Q: How does a binder grip a patch where greasy leucine, methionine and proline side chains lie among charged glutamates? That is the problem at this site on the iron transporter FeoA, and the binder is a nanobody.

Target: MKKLSQLQIGKTGIIKEFTDLEMSLKLMEMGCLPGEEIKVERVAPLGDPIAVNVSGYMLSLRKQEASTIILQ

Starting nanobody: QVQLVESGGGLVQAGGSLRLSCAASGSIIRILLMGWYRQAPGKQRELVAAILSSGRLYYGDFVKGRFTISRGNAKNTVYLQMNSLSVEDTAVYYCAAVVARPDGSVHAYWGQGTQVTVSS

Computed backbone of the complex, before any changes:
């Protein structure tokens, strides 16, 4: 399955589900909900963190957090 | 292994109200989110409302205070009260549940959908 951490800058995915319970609670509290579009807007020089757009709102995610999000 | 049953959809005149309900059943350890999404023909599925296990609420921007999600008295049940409906609210409404699994993964389950049609 495709992970958000594998999505190239500028690309959009649709959140499907998660690989980790505790991280999913945090991610959903930040607005990363199943069925929402998520776009990688920027990647820091060291590859971590990444800036993503979730339905018009910007979030900063660590690479570890992004790796727990499964895309459709 | 998780089943979602929606009810309450139908035909309503613009300005009217409907109340949707959804019950989750099956092999459920922990529900992290329940909510509704909608899809009109030719459109992408979009978030209508969600309630997290923490009690946090999310609404789609188009809701603009017209809809309210709430938990029911029955276990694993949520309602969507839809007021001031307009023709643009015509869509199939899907119940969704995000459920923790024993291996620590988290899966999304979707209902079959219930049609809401708003006539002018």
């Amino acid at each position: 399955m495709k992970k958000l951490s594998q999505l190239q800058i500028g690309k959009t995915g649709i959140i499907k589900e998660f690989t980790d319970l505790e991280m999913s609670l945090k991610l959903m509290e930040m607005g990363c909900l199943p069925g929402e579009e998520i776009k990688v807007e920027r990647v820091a020089p060291l590859g971590d963190p990444i800036a993503v757009n979730v339905s018009g709102y910007m979030l900063s995610l660590r690479k570890q957090e992004a790796s727990t999000i499964i895309l459709q | 292994q998780v089943q979602l049953v929606e009810s309450g959809g139908g035909l309503v005149q613009a300005g009217g109200s409907l109340r949707l309900s959804c019950a989750a059943s099956g092999s459920i350890i922990r529900i992290l989110l329940m909510g509704w999404y909608r899809q009109a023909p030719g459109k992408q599925r979009e978030l209508v409302a969600a309630i997290l296990s923490s009690g946090r609420l999310y609404y789609g921007d188009f809701v603009k205070g017209r809809f309210t999600i709430s938990r029911g008295n029955a276990k694993n049940t949520v309602y969507l009260q839809m007021n001031s409906l307009s023709v643009e609210d015509t869509a199939v409404y899907y119940c969704a549940a995000v459920v923790a699994r024993p291996d620590g993964s988290v899966h999304a389950y979707w209902g079959q959908g219930t049609q809401v049609t708003v006539s002018s």

A: It has to cover the hydrophobic groups while leaving polar ones water or a hydrogen-bond partner. At the start, all three CDR loops touch the target's M28, CDR2 hydrogen-bonds to its E29, and CDR3 pairs with its backbone. None of these nanobodies has been made or assayed, so every structure and outcome is a prediction. Numbering is sequential along each chain, following no antibody scheme.

Q: Taking each mutant against the best design so far, what does L32F in CDR1 do?

A: Computed binding goes down. The leucine nestles against the target's L21, L25 and M28, whereas the mutant has no reliable placement. A rigid ring may fit poorly against that helix.

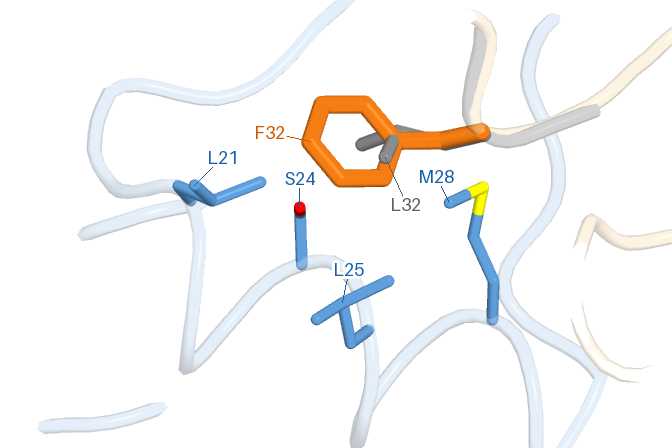
L32F is overlaid on the earlier pose, with the old side chain gray, the new one orange, and target L21, L25 and M28 blue. Each close-up shows one of several predicted models, with close polar atoms joined by dashes; the text counts only contacts that most of the models share.

Q: And L52W, in CDR2?

A: Predicted binding is reduced. The leucine rests on the target's M28 and E29. With tryptophan the docking becomes uncertain, perhaps because the indole needs more room.

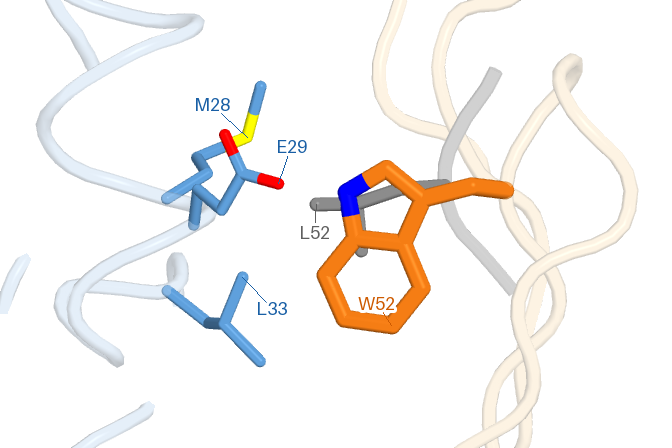
L52W is shown with target M28, E29 and L33.

Q: What about Y58Q in the same loop?

A: Predicted binding is essentially unchanged, so tyrosine stays. It hydrogen-bonds to the target backbone at M28, E29 and G31, and glutamine keeps only the M28 bond. New packing by the binder's L33 and L47 against the target's L33 may compensate.

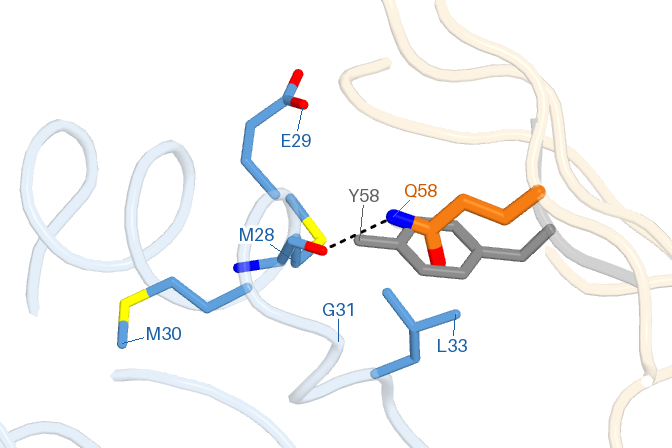
Y58Q appears beside target M28, E29, G31 and L33.

Q: Does R30M in CDR1 matter?

A: Computed binding holds about level, and the edit is dropped. Arginine only grazes the target's L21 and L25, and methionine finds no lasting contact.

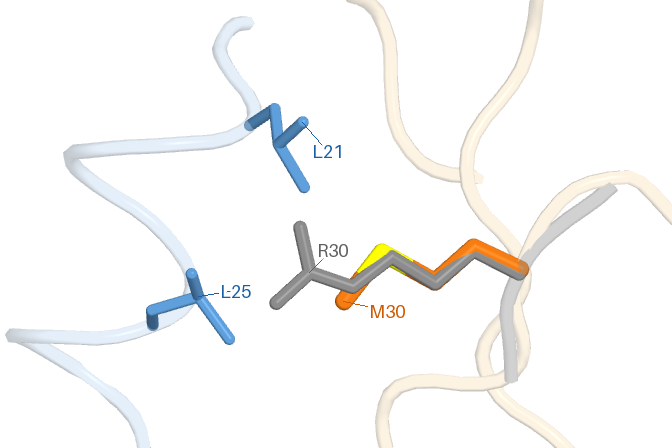
R30M is drawn with target L21 and L25.

Q: How does L52S+A100W fare?

A: It is far inferior by the score, with no dependable bound structure. The binder's L52 covers target M28 and E29, while A100 in CDR3 touches target L21. Serine may give up packing and tryptophan may crowd, but their effects cannot be separated.

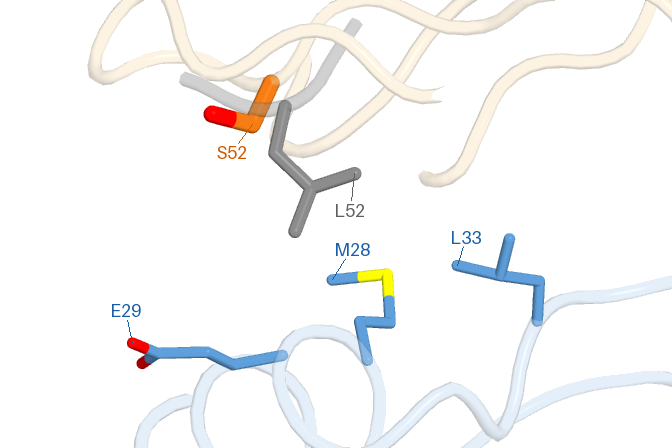
The L52S edit is shown near target M28, E29 and L33.

Q: What happens with L33I in the binder's CDR1?

A: Computed binding goes down sharply. Leucine lies against the target's M28, and the mutant cannot be placed with confidence. Isoleucine is the same size but branches next to the backbone, so shape is the likely trouble.

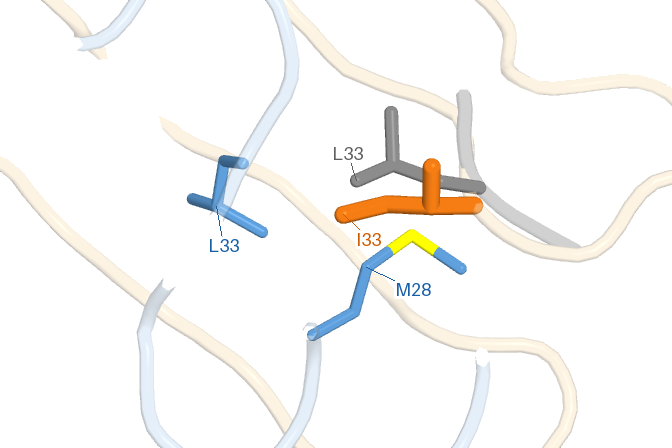
L33I appears with target M28 and L33.

Q: And A108Y in CDR3?

A: This mutant is inferior by the score. Alanine just brushes the target's K16 and E17, and tyrosine leaves the complex ill defined. There may be too little space for a ring beside that strand.

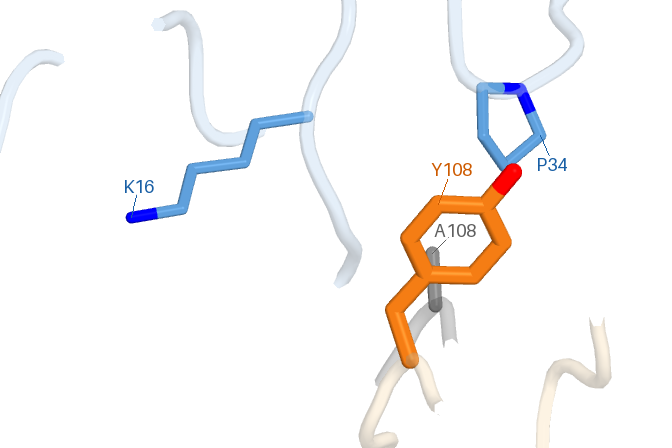
A108Y is drawn beside target K16 and P34.

Q: What does Y58H+A108T give?

A: Predicted binding is improved, and this becomes the best design so far. Histidine keeps a hydrogen bond to the target's M28 backbone and contact with its L33. Threonine, offering both a hydroxyl and a methyl, bonds to the target's K16 backbone and leans on its P34. The binder's H107 also gains a hydrogen bond to target E17, and its L47 reaches target L33. Neither edit can be credited alone.

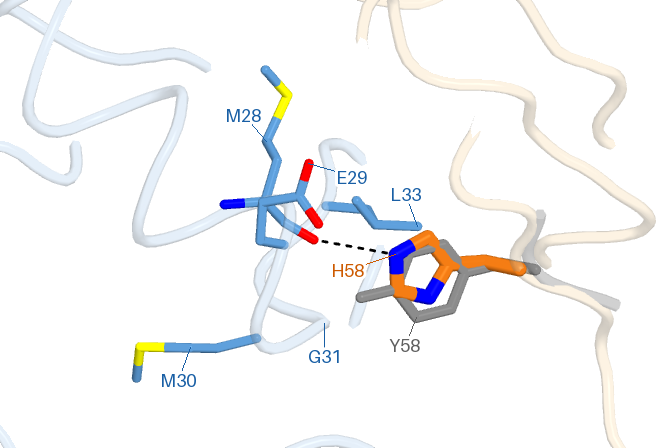
The Y58H edit is shown with target M28, E29, G31 and L33.

Q: On that background, what about L32Y?

A: Computed binding goes down a long way. Here leucine contacts the target's L25 and M28, while tyrosine yields no trustworthy arrangement. As with phenylalanine, the ring seems too bulky.

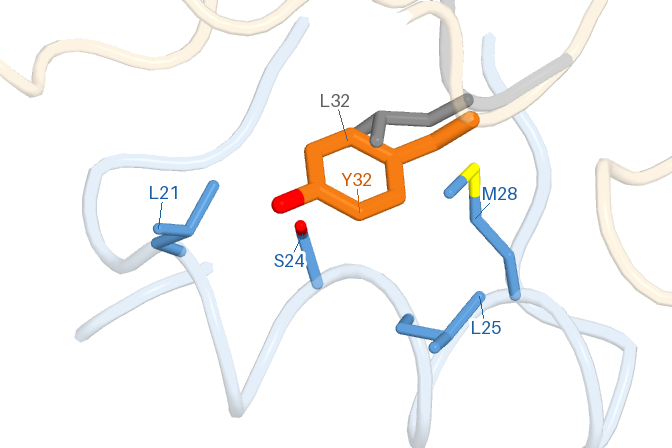
L32Y appears beside target L21, S24, L25 and M28.

Q: And L32Y+G104H?

A: Predicted binding is again greatly reduced. The binder's G104 shares a backbone hydrogen bond with target L21, but the mutant's model is too uncertain to say whether it survives. L32Y alone suffices for a large loss.

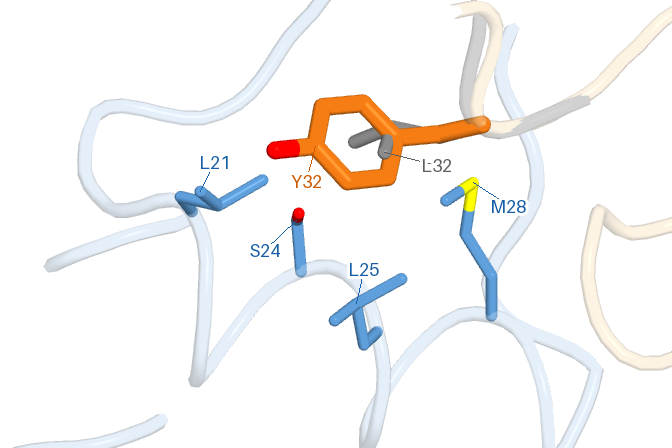
The L32Y edit is overlaid on the earlier pose near target L21, L25 and M28.

Q: How does L33I behave with H58 and T108 present?

A: It remains far inferior by the score. Leucine's packing on the target's M28 again gives way to an unsettled complex.

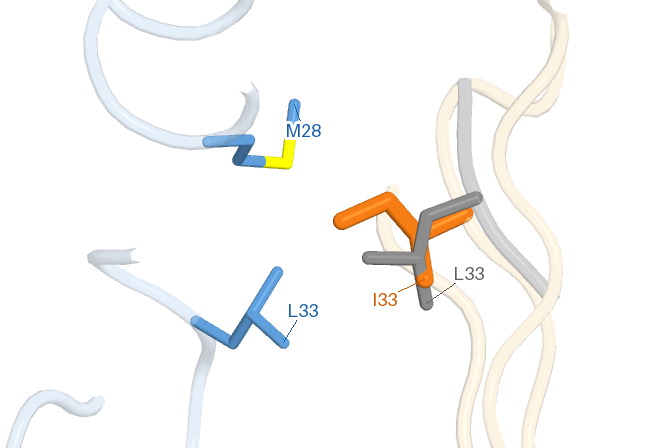
L33I is drawn with target M28 and L33.

Q: What about G104M in CDR3?

A: Predicted binding hardly moves, and glycine stays. Both residues make the same hydrogen bond to the target's L21, a link between backbones that needs no side chain.

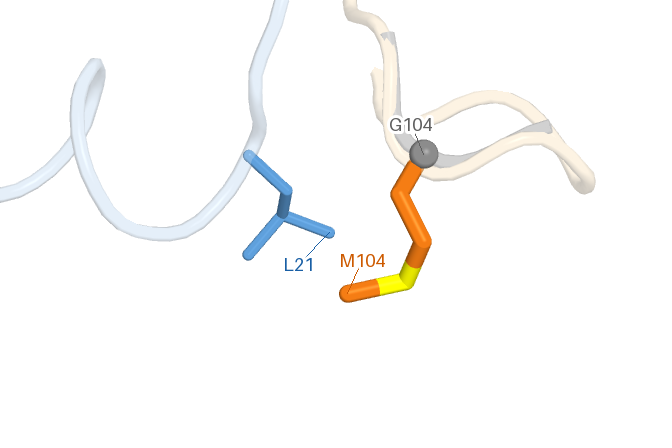
G104M is shown next to target L21.

Q: What comes of L33I+S53G?

A: Computed binding goes down steeply, and no convincing complex emerges. The binder's S53 in CDR2 only skims target L25. Its L33 sits on target M28, and L33I is already damaging alone, so glycine's share is unknown.

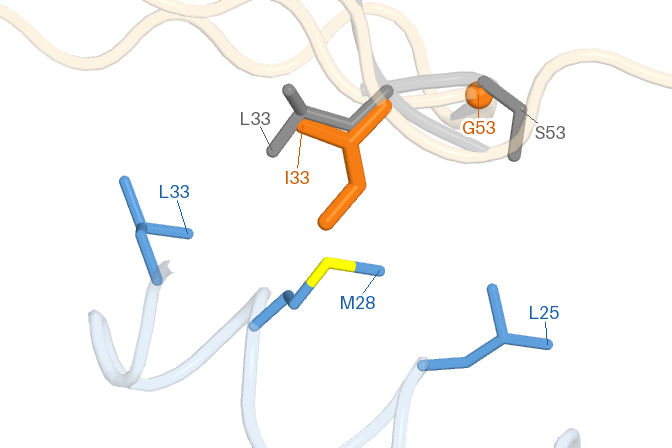
L33I+S53G is overlaid on the earlier pose with target L25, M28 and L33.

Q: And H107K in CDR3?

A: The two are about equal by the score, so histidine stays. Its hydrogen bond to the target's E17 dwindles to a glancing touch with lysine, and the binder's S105 leaves target T19. Attraction between opposite charges might offset those losses.

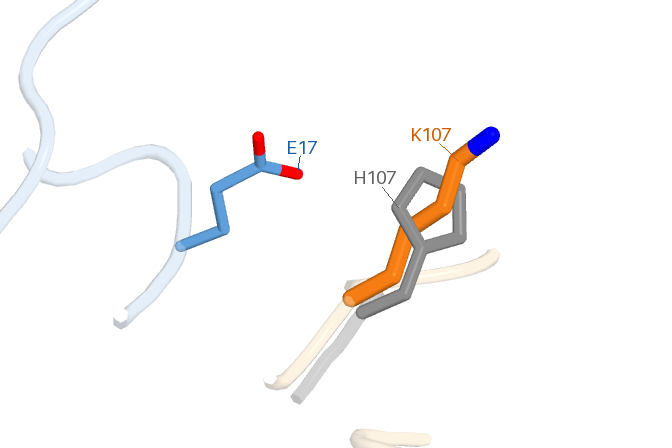
H107K appears beside target E17.

Q: Next door, what does V106I do?

A: Computed binding goes up, and the edit is carried forward. Valine bonds backbone to backbone with the target's F18 and touches its F18 and S24. The longer isoleucine lies against target D20 and L21 instead, and the binder's T108 gains a backbone hydrogen bond to target E17.

Meanwhile the binder's R56 and G104 lose their hydrogen bonds to target E29 and L21, and its S105 leaves target T19. The loop may be settling more comfortably, though the contacts alone do not explain the gain.

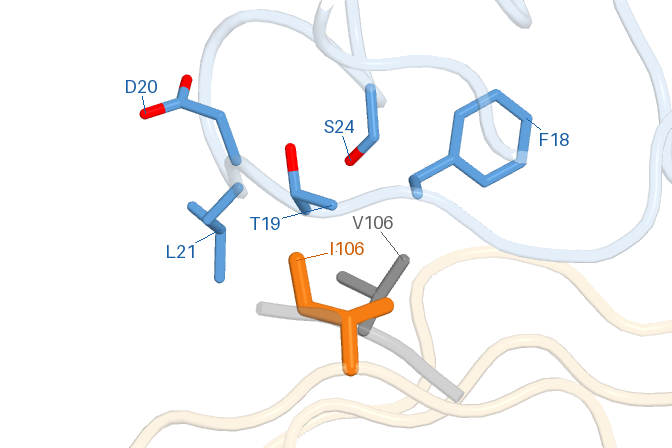
V106I is shown with target F18, D20, L21 and S24.

Q: How about R30N+V98I?

A: Predicted binding is heavily reduced. Binder position 30 stays peripheral, while position 98 in CDR3 keeps target P34 but loses target M28. The binder's T108 loses its hold on target K16, E17 and P34, although R56 regains its bond to target E29. The extra bulk at 98 may displace CDR3, but no mutant isolates that edit.

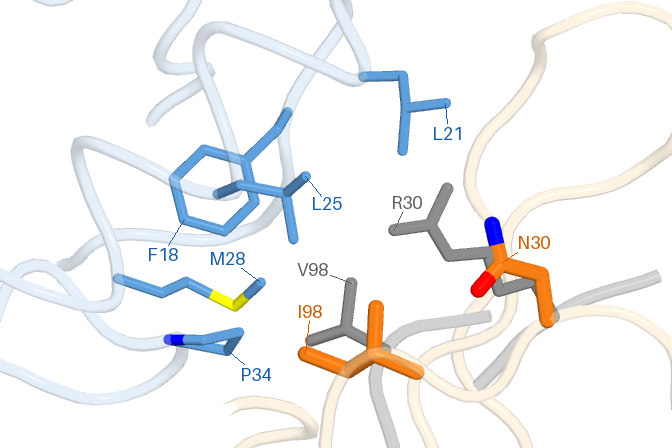
R30N+V98I is drawn with target F18, L21, L25, M28 and P34.

Q: What does L33Y do in the binder?

A: It is superior by the score and becomes the best design so far. Leucine touches only the target's M28, whereas tyrosine spans its M28, L33 and P34, and the binder's V98 gains target F18. That broader hydrophobic cover seems to outweigh what the binder gives up: L32 against target M28, L47 against target L33, and H58's bond to the target's M28 backbone.

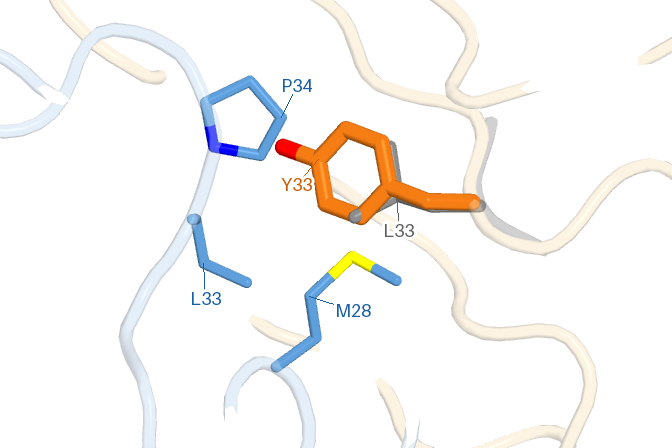
L33Y appears with target M28, L33 and P34.

Q: And Y33A from there?

A: Computed binding goes down by a wide margin, so tyrosine stays. Alanine still touches the target's M28 but cannot reach its L33 or P34, and the binder's V98 loses target F18. This suggests that the ring's reach matters.

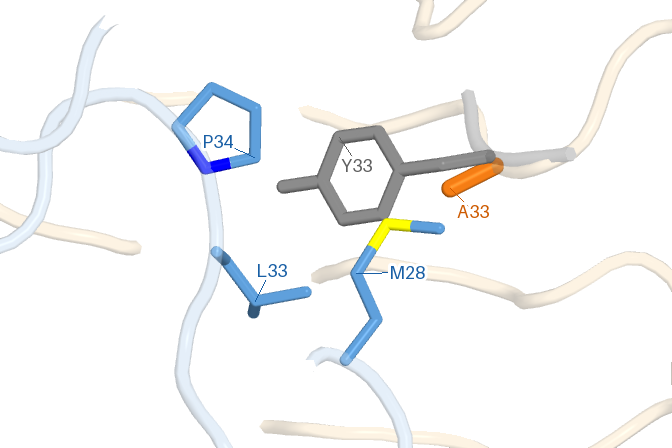
Y33A is shown with target M28, L33 and P34.

Q: What about T108D?

A: Predicted binding is much reduced, with no reliable docking. Threonine hydrogen-bonds to the target's K16 backbone and E17 while touching its P34. Aspartate lacks the methyl and would bring a negative charge near that glutamate, probably repelling it.

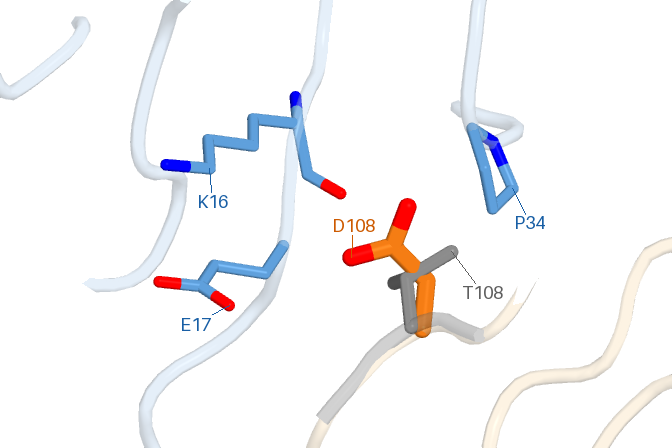
T108D is drawn beside target K16, E17 and P34.

Q: Which design comes out best overall?

A: The one carrying L33Y+Y58H+V106I+A108T. It is far superior to the start by the score, and its interface is predicted with confidence.

Final nanobody: QVQLVESGGGLVQAGGSLRLSCAASGSIIRILYMGWYRQAPGKQRELVAAILSSGRLHYGDFVKGRFTISRGNAKNTVYLQMNSLSVEDTAVYYCAAVVARPDGSIHTYWGQGTQVTVSS

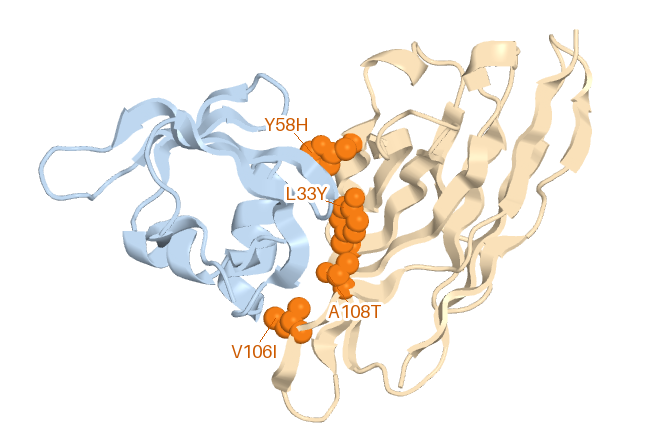
The final complex shows the target in pale blue and the binder in pale orange, with side chains that differ from the start as orange spheres.

Q: So what does this target want from a binder?

A: The predictions favor a closely fitted hydrophobic center. Tyrosine at binder position 33 covers target M28, L33 and P34, with valine at 98 against target F18, M28 and P34. Leucines at binder positions 32 and 52 line the target's helix, and isoleucine at 106 meets its D20 and L21.

Around that center, they favor polar partners. The binder's S54 hydrogen-bonds to target E29, and in the final model its R56 forms a salt bridge there. Framework Y37 bonds to the target's P34 backbone, the binder's H58 rests on target L33, and a small, neutral threonine at 108 engages target K16 and E17.

They disfavor aromatic rings at binder position 32, tryptophan at 52, isoleucine or alanine at 33, and tyrosine or aspartate at 108, along with L52S+A100W and R30N+V98I. The single edits at 30, 104 and 107 leave predicted binding about where it is.